The target is a DUF2262 domain-containing protein from Bacillota.

Target sequence: MTKEQLLSLWNADNWEVMSCGVYLTAHRAGKELHINCSDYTEAEVLAMPFWERLIQELDELDRQAHEILQKEFPDDEDIPGLALTDITIDKSGCYGTFSLCYDTGDSPAGELYLNVSFDEQFVPSPKVGYDTF

Starting minibinder sequence: NEFLKQVLSHETAMIRLYYKWKKSKKDASELLDYIEKVIEFLKNQPKEVIDKFKKFMNEILDKIEKGGISEEDMEKVIELKKKIEALN

The predicted pose of the binder on its target:
């Protein structure tokens, strides 16, 4: 698809093509959703086959991710309210085909992000990823 | 791989802080302070990682320069560019 088609599909702006990747900001339900395509070129991002499926299924993927997060933190009352803040798509595969990332705010180790990775069949990994800044 | 995840985390943090600055265009200090932390992290990394991040950090610094920043933040940008160039 074209850049204009992708940005329109995701109601997105802030298209940045940089040496480490391609970055954009989607706007959903009055919130920002950052999409980070690490180690991809602009042409590779526009050629990805899953953009339409991903946005169509995103609410269900988000629900599945919250379920996995809640299993990791069974007594944490804040898990249901975590907002999806980022989608990370990295060429290395460390985060699966893509991952849904959640900003939990400040922690003793800094700003803590939790992520749930999905494979190319949109099946989530049961293993939660942890990133701190 | 924990190493690759750490590298991706720094990339993500920098681009998020860049967007935070871009939205407000008032104060780049949080982004600039974080870039300095990444420079320290890079001192112990393989050359391939260093070279990739040097280019990325300079791209971010160039974009905020062009977007207009305070004299204080500009002095920090100049300082950071020197530190980035010294990485190897």
């Amino acid at each position: 698809m074209t850049k204009e088609q992708l940005l329109s599909l995701w109601n997105a702006d802030n298209w940045e093509v940089m040496s480490c990747g391609v970055y954009l900001t989607a706007h959903r339900a009055g919130k920002e959703l950052h999409i980070n395509c690490s180690d991809y070129t602009e042409a590779e991002v526009l050629a990805m086959p899953f953009w339409e499926r991903l946005i169509q299924e995103l609410d269900e993927l988000d629900r599945q991710a919250h379920e996995i997060l809640q299993k990791e933190f069974p007594d944490d009352e804040d898990i249901p309210g975590l907002a999806l803040t980022d989608i990370t798509i990295d060429k290395s595969g460390c985060y699966g085909t893509f991952s849904l990332c959640y900003d939990t705010g400040d922690s003793p180790a800094g700003e803590l992000y939790l992520n749930v990775s999905f494979d190319e069949q949109f099946v989530p990994s049961p293993k939660v990823g942890y990133d701190t800044f | 791989n924990e190493f690759l995840k750490q590298v991706l985390s720094h990339e993500t943090a920098m681009i998020r802080l860049y967007y935070k600055w871009k939205k407000s265009k008032k104060d780049a200090s949080e982004l600039l302070d974080y870039i300095e932390k990444v420079i320290e992290f890079l001192k112990n990394q393989p050359k391939e990682v260093i070279d990739k991040f040097k280019k990325f950090m300079n791209e971010i610094l160039d974009k905020i320069e062009k977007g207009g920043i305070s004299e204080e933040d500009m002095e920090k940008v100049i300082e950071l560019k020197k530190k980035i160039e010294a990485l190897n």

All the structures and binding effects we discuss are computed, and none has been measured.

We begin by changing the binder's alanine 13 to serine. This alanine sits in the first helix, against the target's Phe133. Applied to the starting design, our incumbent, the change is predicted to be binding-neutral. Serine rests on the same ring and its hydroxyl finds no steady partner, so one small side chain seems as good as the other. We keep alanine.

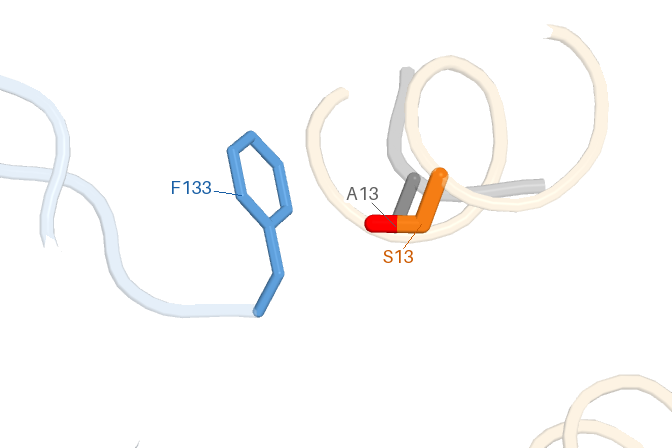
Alanine 13 to serine beside the target's Phe133, with the old side chain gray, the new one orange and target residues blue, as in all the close-ups. Throughout, dashed lines are the polar contacts of just the one model drawn; a bond that most other predictions lack is treated as absent in the text.

Now we move to the binder's second helix and change glutamate 30 to arginine. The glutamate has no steady contact with the target. This variant is predicted to bind more strongly. Arginine forms salt bridges with the target's Asp106 and Glu111, and the binder shifts its pose. The likely reason is that a long, positive side chain can pair with acids that would repel a glutamate. The variant becomes the incumbent.

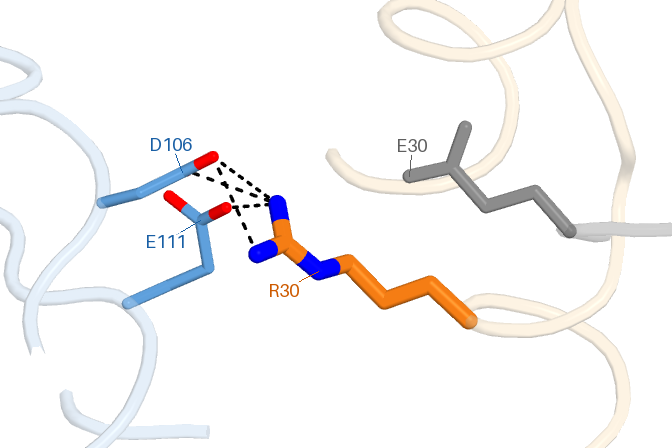
Glutamate 30 to arginine, with the target's Asp106 and Glu111.

At the same position, we change arginine 30 to glutamine, replacing the partner of those two target acids. On this prediction, the change would make binding weaker. Glutamine makes no lasting contact, and the binder's Arg16 and Tyr19 lose hydrogen bonds elsewhere. Polarity without the charge and reach is apparently not enough, so arginine stays.

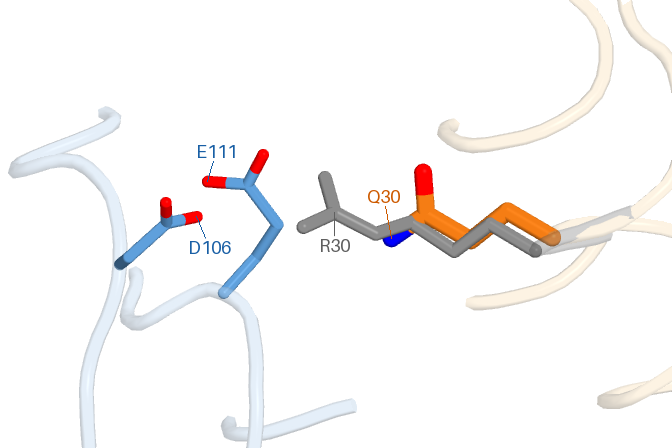
Arginine 30 to glutamine, with the target's Asp106 and Glu111.

Back in the first helix, we change arginine 16 to phenylalanine. The arginine lies against the target's Cys101, Tyr113 and Phe133, hydrogen-bonds to its Asn115 and forms a salt bridge with its Asp131. The predicted affinity is compromised. Phenylalanine keeps the packing and also touches the target's Asp86, but it can offer neither a hydrogen bond nor a charge. This site seems to need arginine's polar tip as well as its bulk, and the incumbent stands.

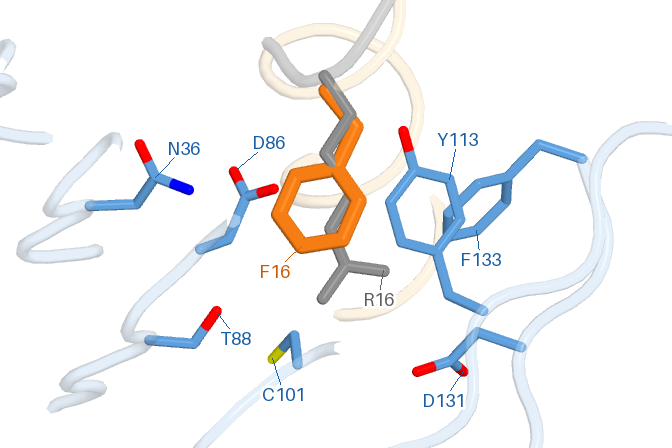
Arginine 16 to phenylalanine, among target residues including Asp86, Cys101, Tyr113, Asp131 and Phe133.

The next variant combines arginine 16 to alanine with tyrosine 34 to phenylalanine. We have just seen that arginine's contacts; the tyrosine, in the second helix, leans on the target's Phe133. In the modelled complex, this variant binds far less favorably than the incumbent. Phe34 preserves the ring contact, while Ala16 still touches the target's Tyr113 and Phe133 but loses Cys101 and the polar bonds. That points toward position 16, although we cannot separate the two changes. Neither is kept.

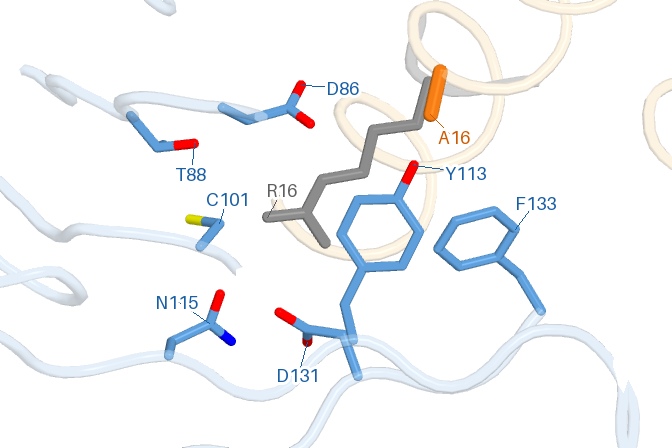
Arginine 16 to alanine, among target residues including Cys101, Tyr113, Asn115, Asp131 and Phe133.

One turn along the first helix, we change lysine 20 to arginine. The lysine pairs with the target's Asp103 and Glu111 and lies against its Tyr113. The variant behaves, computationally, as a compromised binder. Arginine retains the salt bridges and hydrogen-bonds to Tyr113 instead of packing on it, while the binder's Arg16 and Tyr19 lose hydrogen bonds. Perhaps the broader tip unsettles its neighbors, but other bonds form too, so the contacts give no clear explanation. Lysine stays.

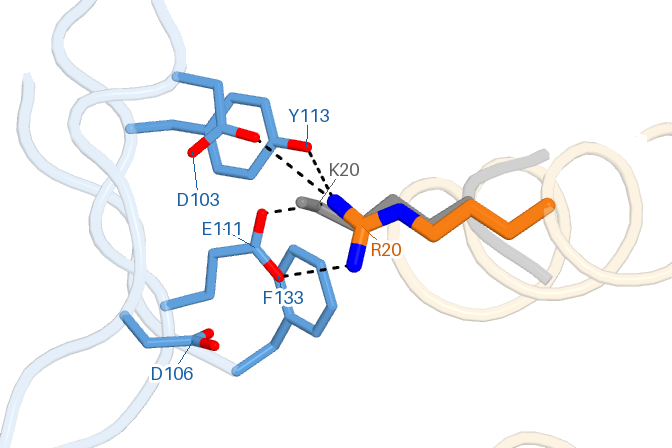
Lysine 20 to arginine, with the target's Asp103, Glu111 and Tyr113.

Next come lysine 5 to arginine and tyrosine 19 to glutamine, both in the first helix. The lysine touches the target's Cys94. The tyrosine hydrogen-bonds to the target's Asn14 and Glu16 and packs against its Tyr23 and His34. Applied to the incumbent, the pair is predicted to favor binding. Arg5 only grazes Cys94, while Gln19 stays against His34 and makes a new hydrogen bond to the target's Asn36. A flexible amide may suit this polar patch better than a ring, but neither change is tested alone. Both go into the new incumbent.

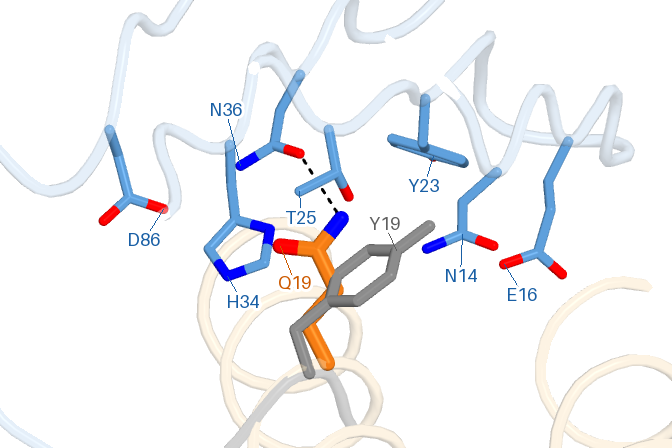
Tyrosine 19 to glutamine, among target residues including Asn14, Glu16, Tyr23, His34 and Asn36.

In the binder's third helix, we change lysine 55 to glutamine. The lysine rests on Ser19, in a target loop. This variant is expected to bind about as strongly as the incumbent. Glutamine makes the same contact, which suggests that the charge matters little here. The incumbent is unchanged.

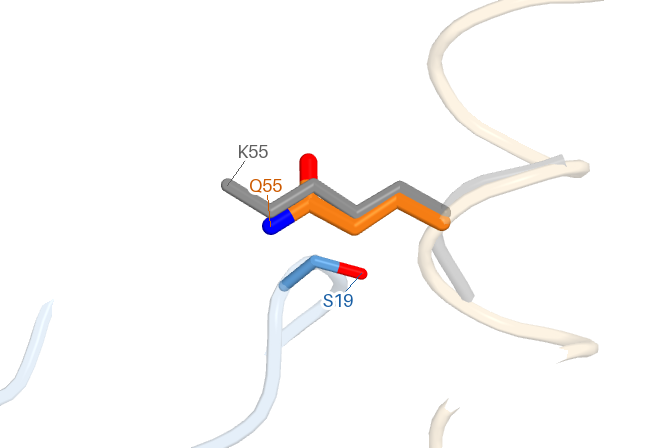
Lysine 55 to glutamine, with the target's Ser19.

Now take alanine 13 to methionine together with lysine 22 to tyrosine, in the first helix. The alanine touches the target's Phe133; the lysine touches its Asn14 and forms a salt bridge with its Glu16. On this prediction, the pair would weaken binding. Met13 spreads onto the target's Tyr113 and Asp131, while the binder's Arg16 loses contact with Phe133. Tyr22 keeps Asn14 but gives up the salt bridge. Crowding, the lost charge or both could be responsible, and we keep neither change.

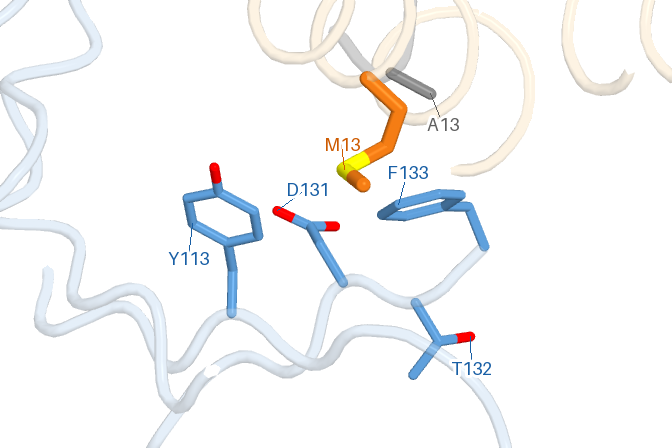
Alanine 13 to methionine, with the target's Tyr113, Asp131 and Phe133.

We turn to lysine 63 to isoleucine, in the third helix. This lysine also pairs with the target's Glu16, and it lies against the target's Met18. The predicted affinity is essentially unaltered. Isoleucine hardly reaches either residue, so this salt bridge appears dispensable, perhaps because the binder's Lys22 can pair with the same acid. The incumbent keeps its lysine.

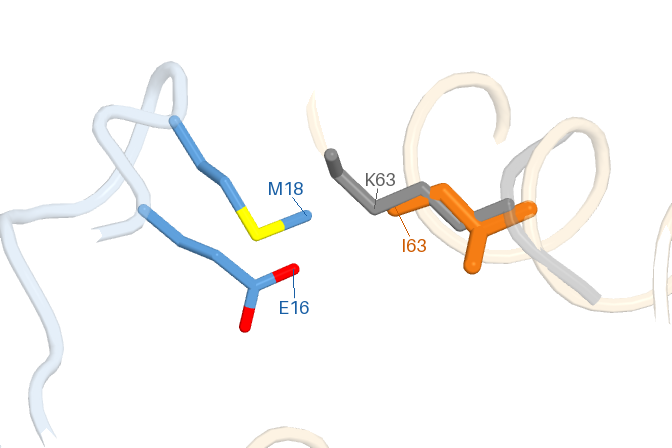
Lysine 63 to isoleucine, with the target's Glu16 and Met18.

Then we change lysine 23 to glutamine, where the first helix touches the target's Glu32. In the modelled complex, the variant binds about as favorably as the incumbent. Glutamine rests on Glu32 too. The lysine has no steady salt bridge in this incumbent, so there may be little to lose. The change is not adopted.

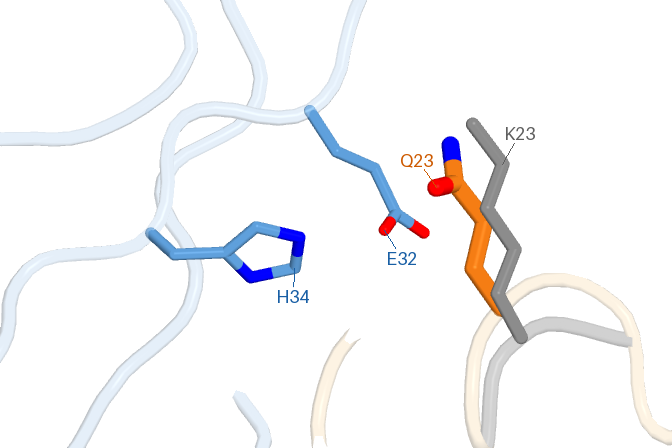
Lysine 23 to glutamine, with the target's Glu32 and His34.

Earlier in that helix, we pair glutamate 11 to methionine with threonine 12 to phenylalanine. The glutamate lies on the target's Cys20, near the like charge of its Asp39, and the threonine just brushes the target's Tyr95 and Asp131. This variant behaves in the calculation as a compromised binder. Met11 keeps Cys20 and removes the charge opposition, and Phe12 reaches the target's Thr88, Tyr113, Asp131 and Phe133. Those contacts look helpful and do not explain the result. The ring may be too bulky, or the glutamate may be useful; both changes are dropped.

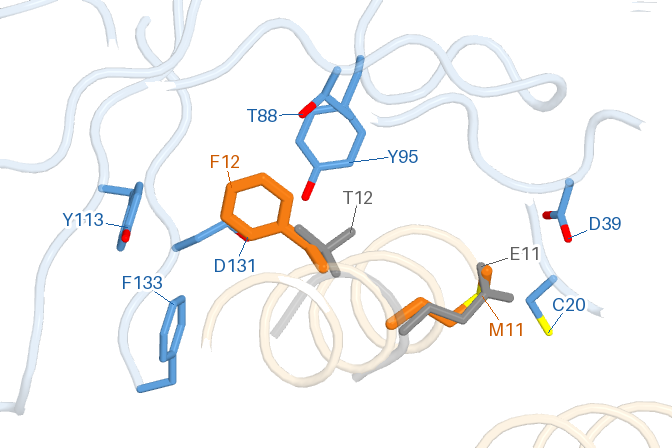
Glutamate 11 to methionine and threonine 12 to phenylalanine, with target residues including Cys20, Asp39, Thr88, Tyr113 and Phe133.

We return to the second helix for arginine 30 to leucine, again replacing the residue that bridges the target's Asp106 and Glu111. Applied to the incumbent, the change is expected to disfavor binding. Leucine holds no contact with the target. Acidic, neutral polar and hydrophobic side chains have all fallen short here, which supports positive charge as the explanation. Arginine remains.

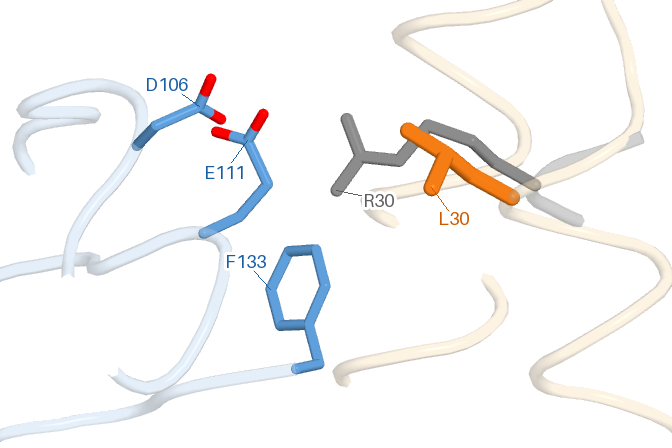
Arginine 30 to leucine, with the target's Asp106, Glu111 and Phe133.

Now we change leucine 8 to serine, in the first helix. The leucine sits against the target's Asp90, Cys94 and Tyr95. This variant is predicted to bind about as strongly. Serine still touches Cys94 and hydrogen-bonds to the target's Asp90 and Ser92, while the binder's Thr12 settles against Tyr95 and bonds to it. Polar contacts seem to make up for the lost bulk, but the incumbent stays as it is.

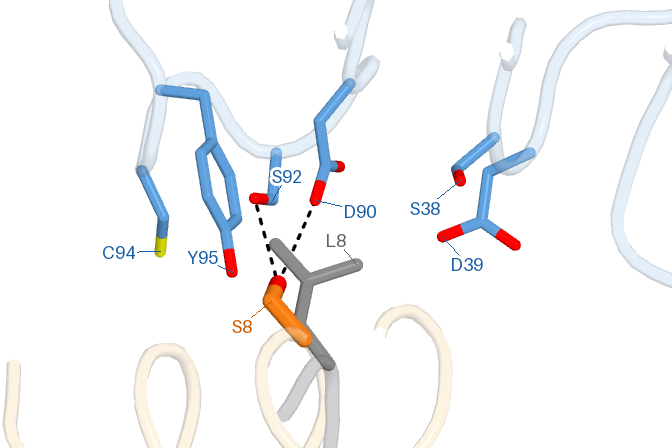
Leucine 8 to serine, with target residues including Asp90, Ser92, Cys94 and Tyr95.

Next we change glutamate 11 to tyrosine, at the spot beside the target's Cys20 and Asp39. On this prediction, binding would be much weaker. Tyrosine packs on the target's Cys20 and Ser38, but the binder's Leu8 leaves the target's Cys94 and Tyr95, and the binder's Lys52 loses Cys20. The ring plausibly displaces its neighbors. Neither variant that removes this apparently unfavorable charge has helped, and glutamate stays.

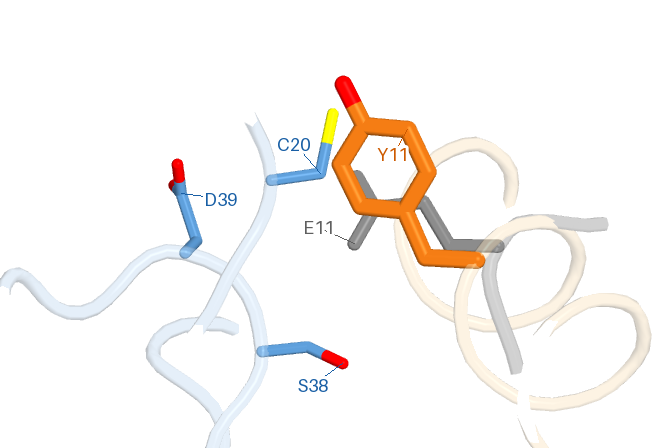
Glutamate 11 to tyrosine, with the target's Cys20, Ser38 and Asp39.

Another variant joins arginine 5 to leucine with lysine 63 to proline. The arginine grazes the target's Cys94, and the lysine contacts its Glu16 and Met18. The predicted affinity is about the same. Leu5 packs against Cys94, Pro63 loses touch with the target, and the binder's Phe56 loses a backbone hydrogen bond to the target's Ser19. Gains and losses may cancel, though the result also fits the tolerance we saw at position 63. Neither change is kept.

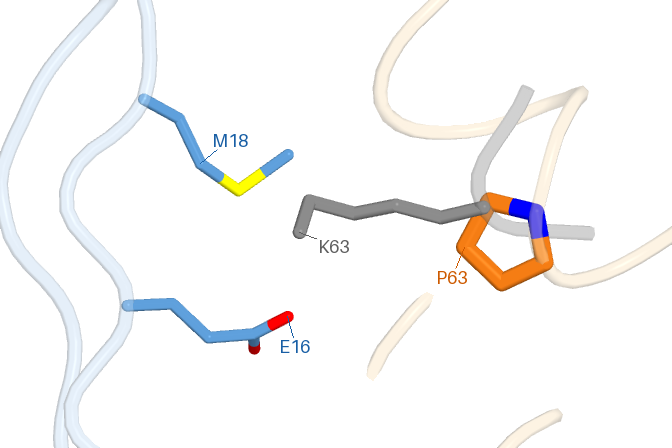
Lysine 63 to proline, with the target's Glu16 and Met18.

Now we combine leucine 8 to alanine with threonine 12 to leucine. The old leucine lies against the target's Asp90, Cys94 and Tyr95, and the threonine skims its Tyr95 and Asp131. In complex with the target, this variant is predicted to bind more favorably than the incumbent. Ala8 makes only light contact, Leu12 packs on the target's Thr88 and Tyr95, and the binder's Arg5 now lies against Cys94 and Tyr95, hydrogen-bonding to the latter. Moving the bulk one helical turn along may let these residues fit together better, though the credit belongs to the pair. Both changes are kept.

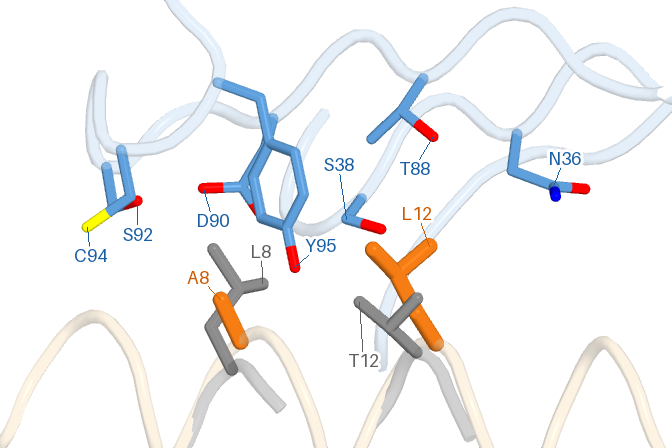
Leucine 8 to alanine and threonine 12 to leucine, with target residues including Thr88, Asp90, Ser92, Cys94 and Tyr95.

That variant is the best overall, with a confidently modelled interface and predicted binding far better than at the start. It carries Arg5, Ala8, Leu12, Gln19 and Arg30.

Final sequence: NEFLRQVASHELAMIRLYQKWKKSKKDASRLLDYIEKVIEFLKNQPKEVIDKFKKFMNEILDKIEKGGISEEDMEKVIELKKKIEALN

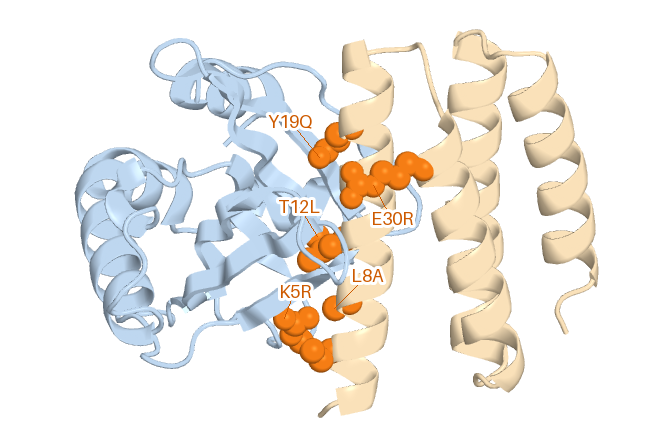
The final complex, with the target pale blue, the binder pale orange and the side chains that differ from the start as orange spheres.

So what does this target want? The predictions favor positive side chains facing its acids: the binder's Arg30 near the target's Asp106 and Glu111, Lys20 at its Asp103 and Glu111, and Arg16, which in the final model pairs with the target's Asp86 while packing on its Tyr113 and Phe133. With credit shared within each pair, they also favor the binder's Arg5 with Gln19, and a small Ala8 with a hydrophobic Leu12 by the target's Tyr95. The binder's Phe56 and Glu59 hold the target's surface around Met18 and Ser19, but they are never varied, so their needs are untested. Binder positions 23, 55 and 63 appear tolerant, and position 13 accepts either small residue tried.

The predictions argue against removing the positive charge at binder position 16 or 30, swapping lysine 20 for arginine, or putting tyrosine at 11. Less certainly, because they come in pairs, they discourage methionine at 11 or 13, phenylalanine at 12 and tyrosine at 22. On this surface, touching more of the target does not by itself improve predicted binding.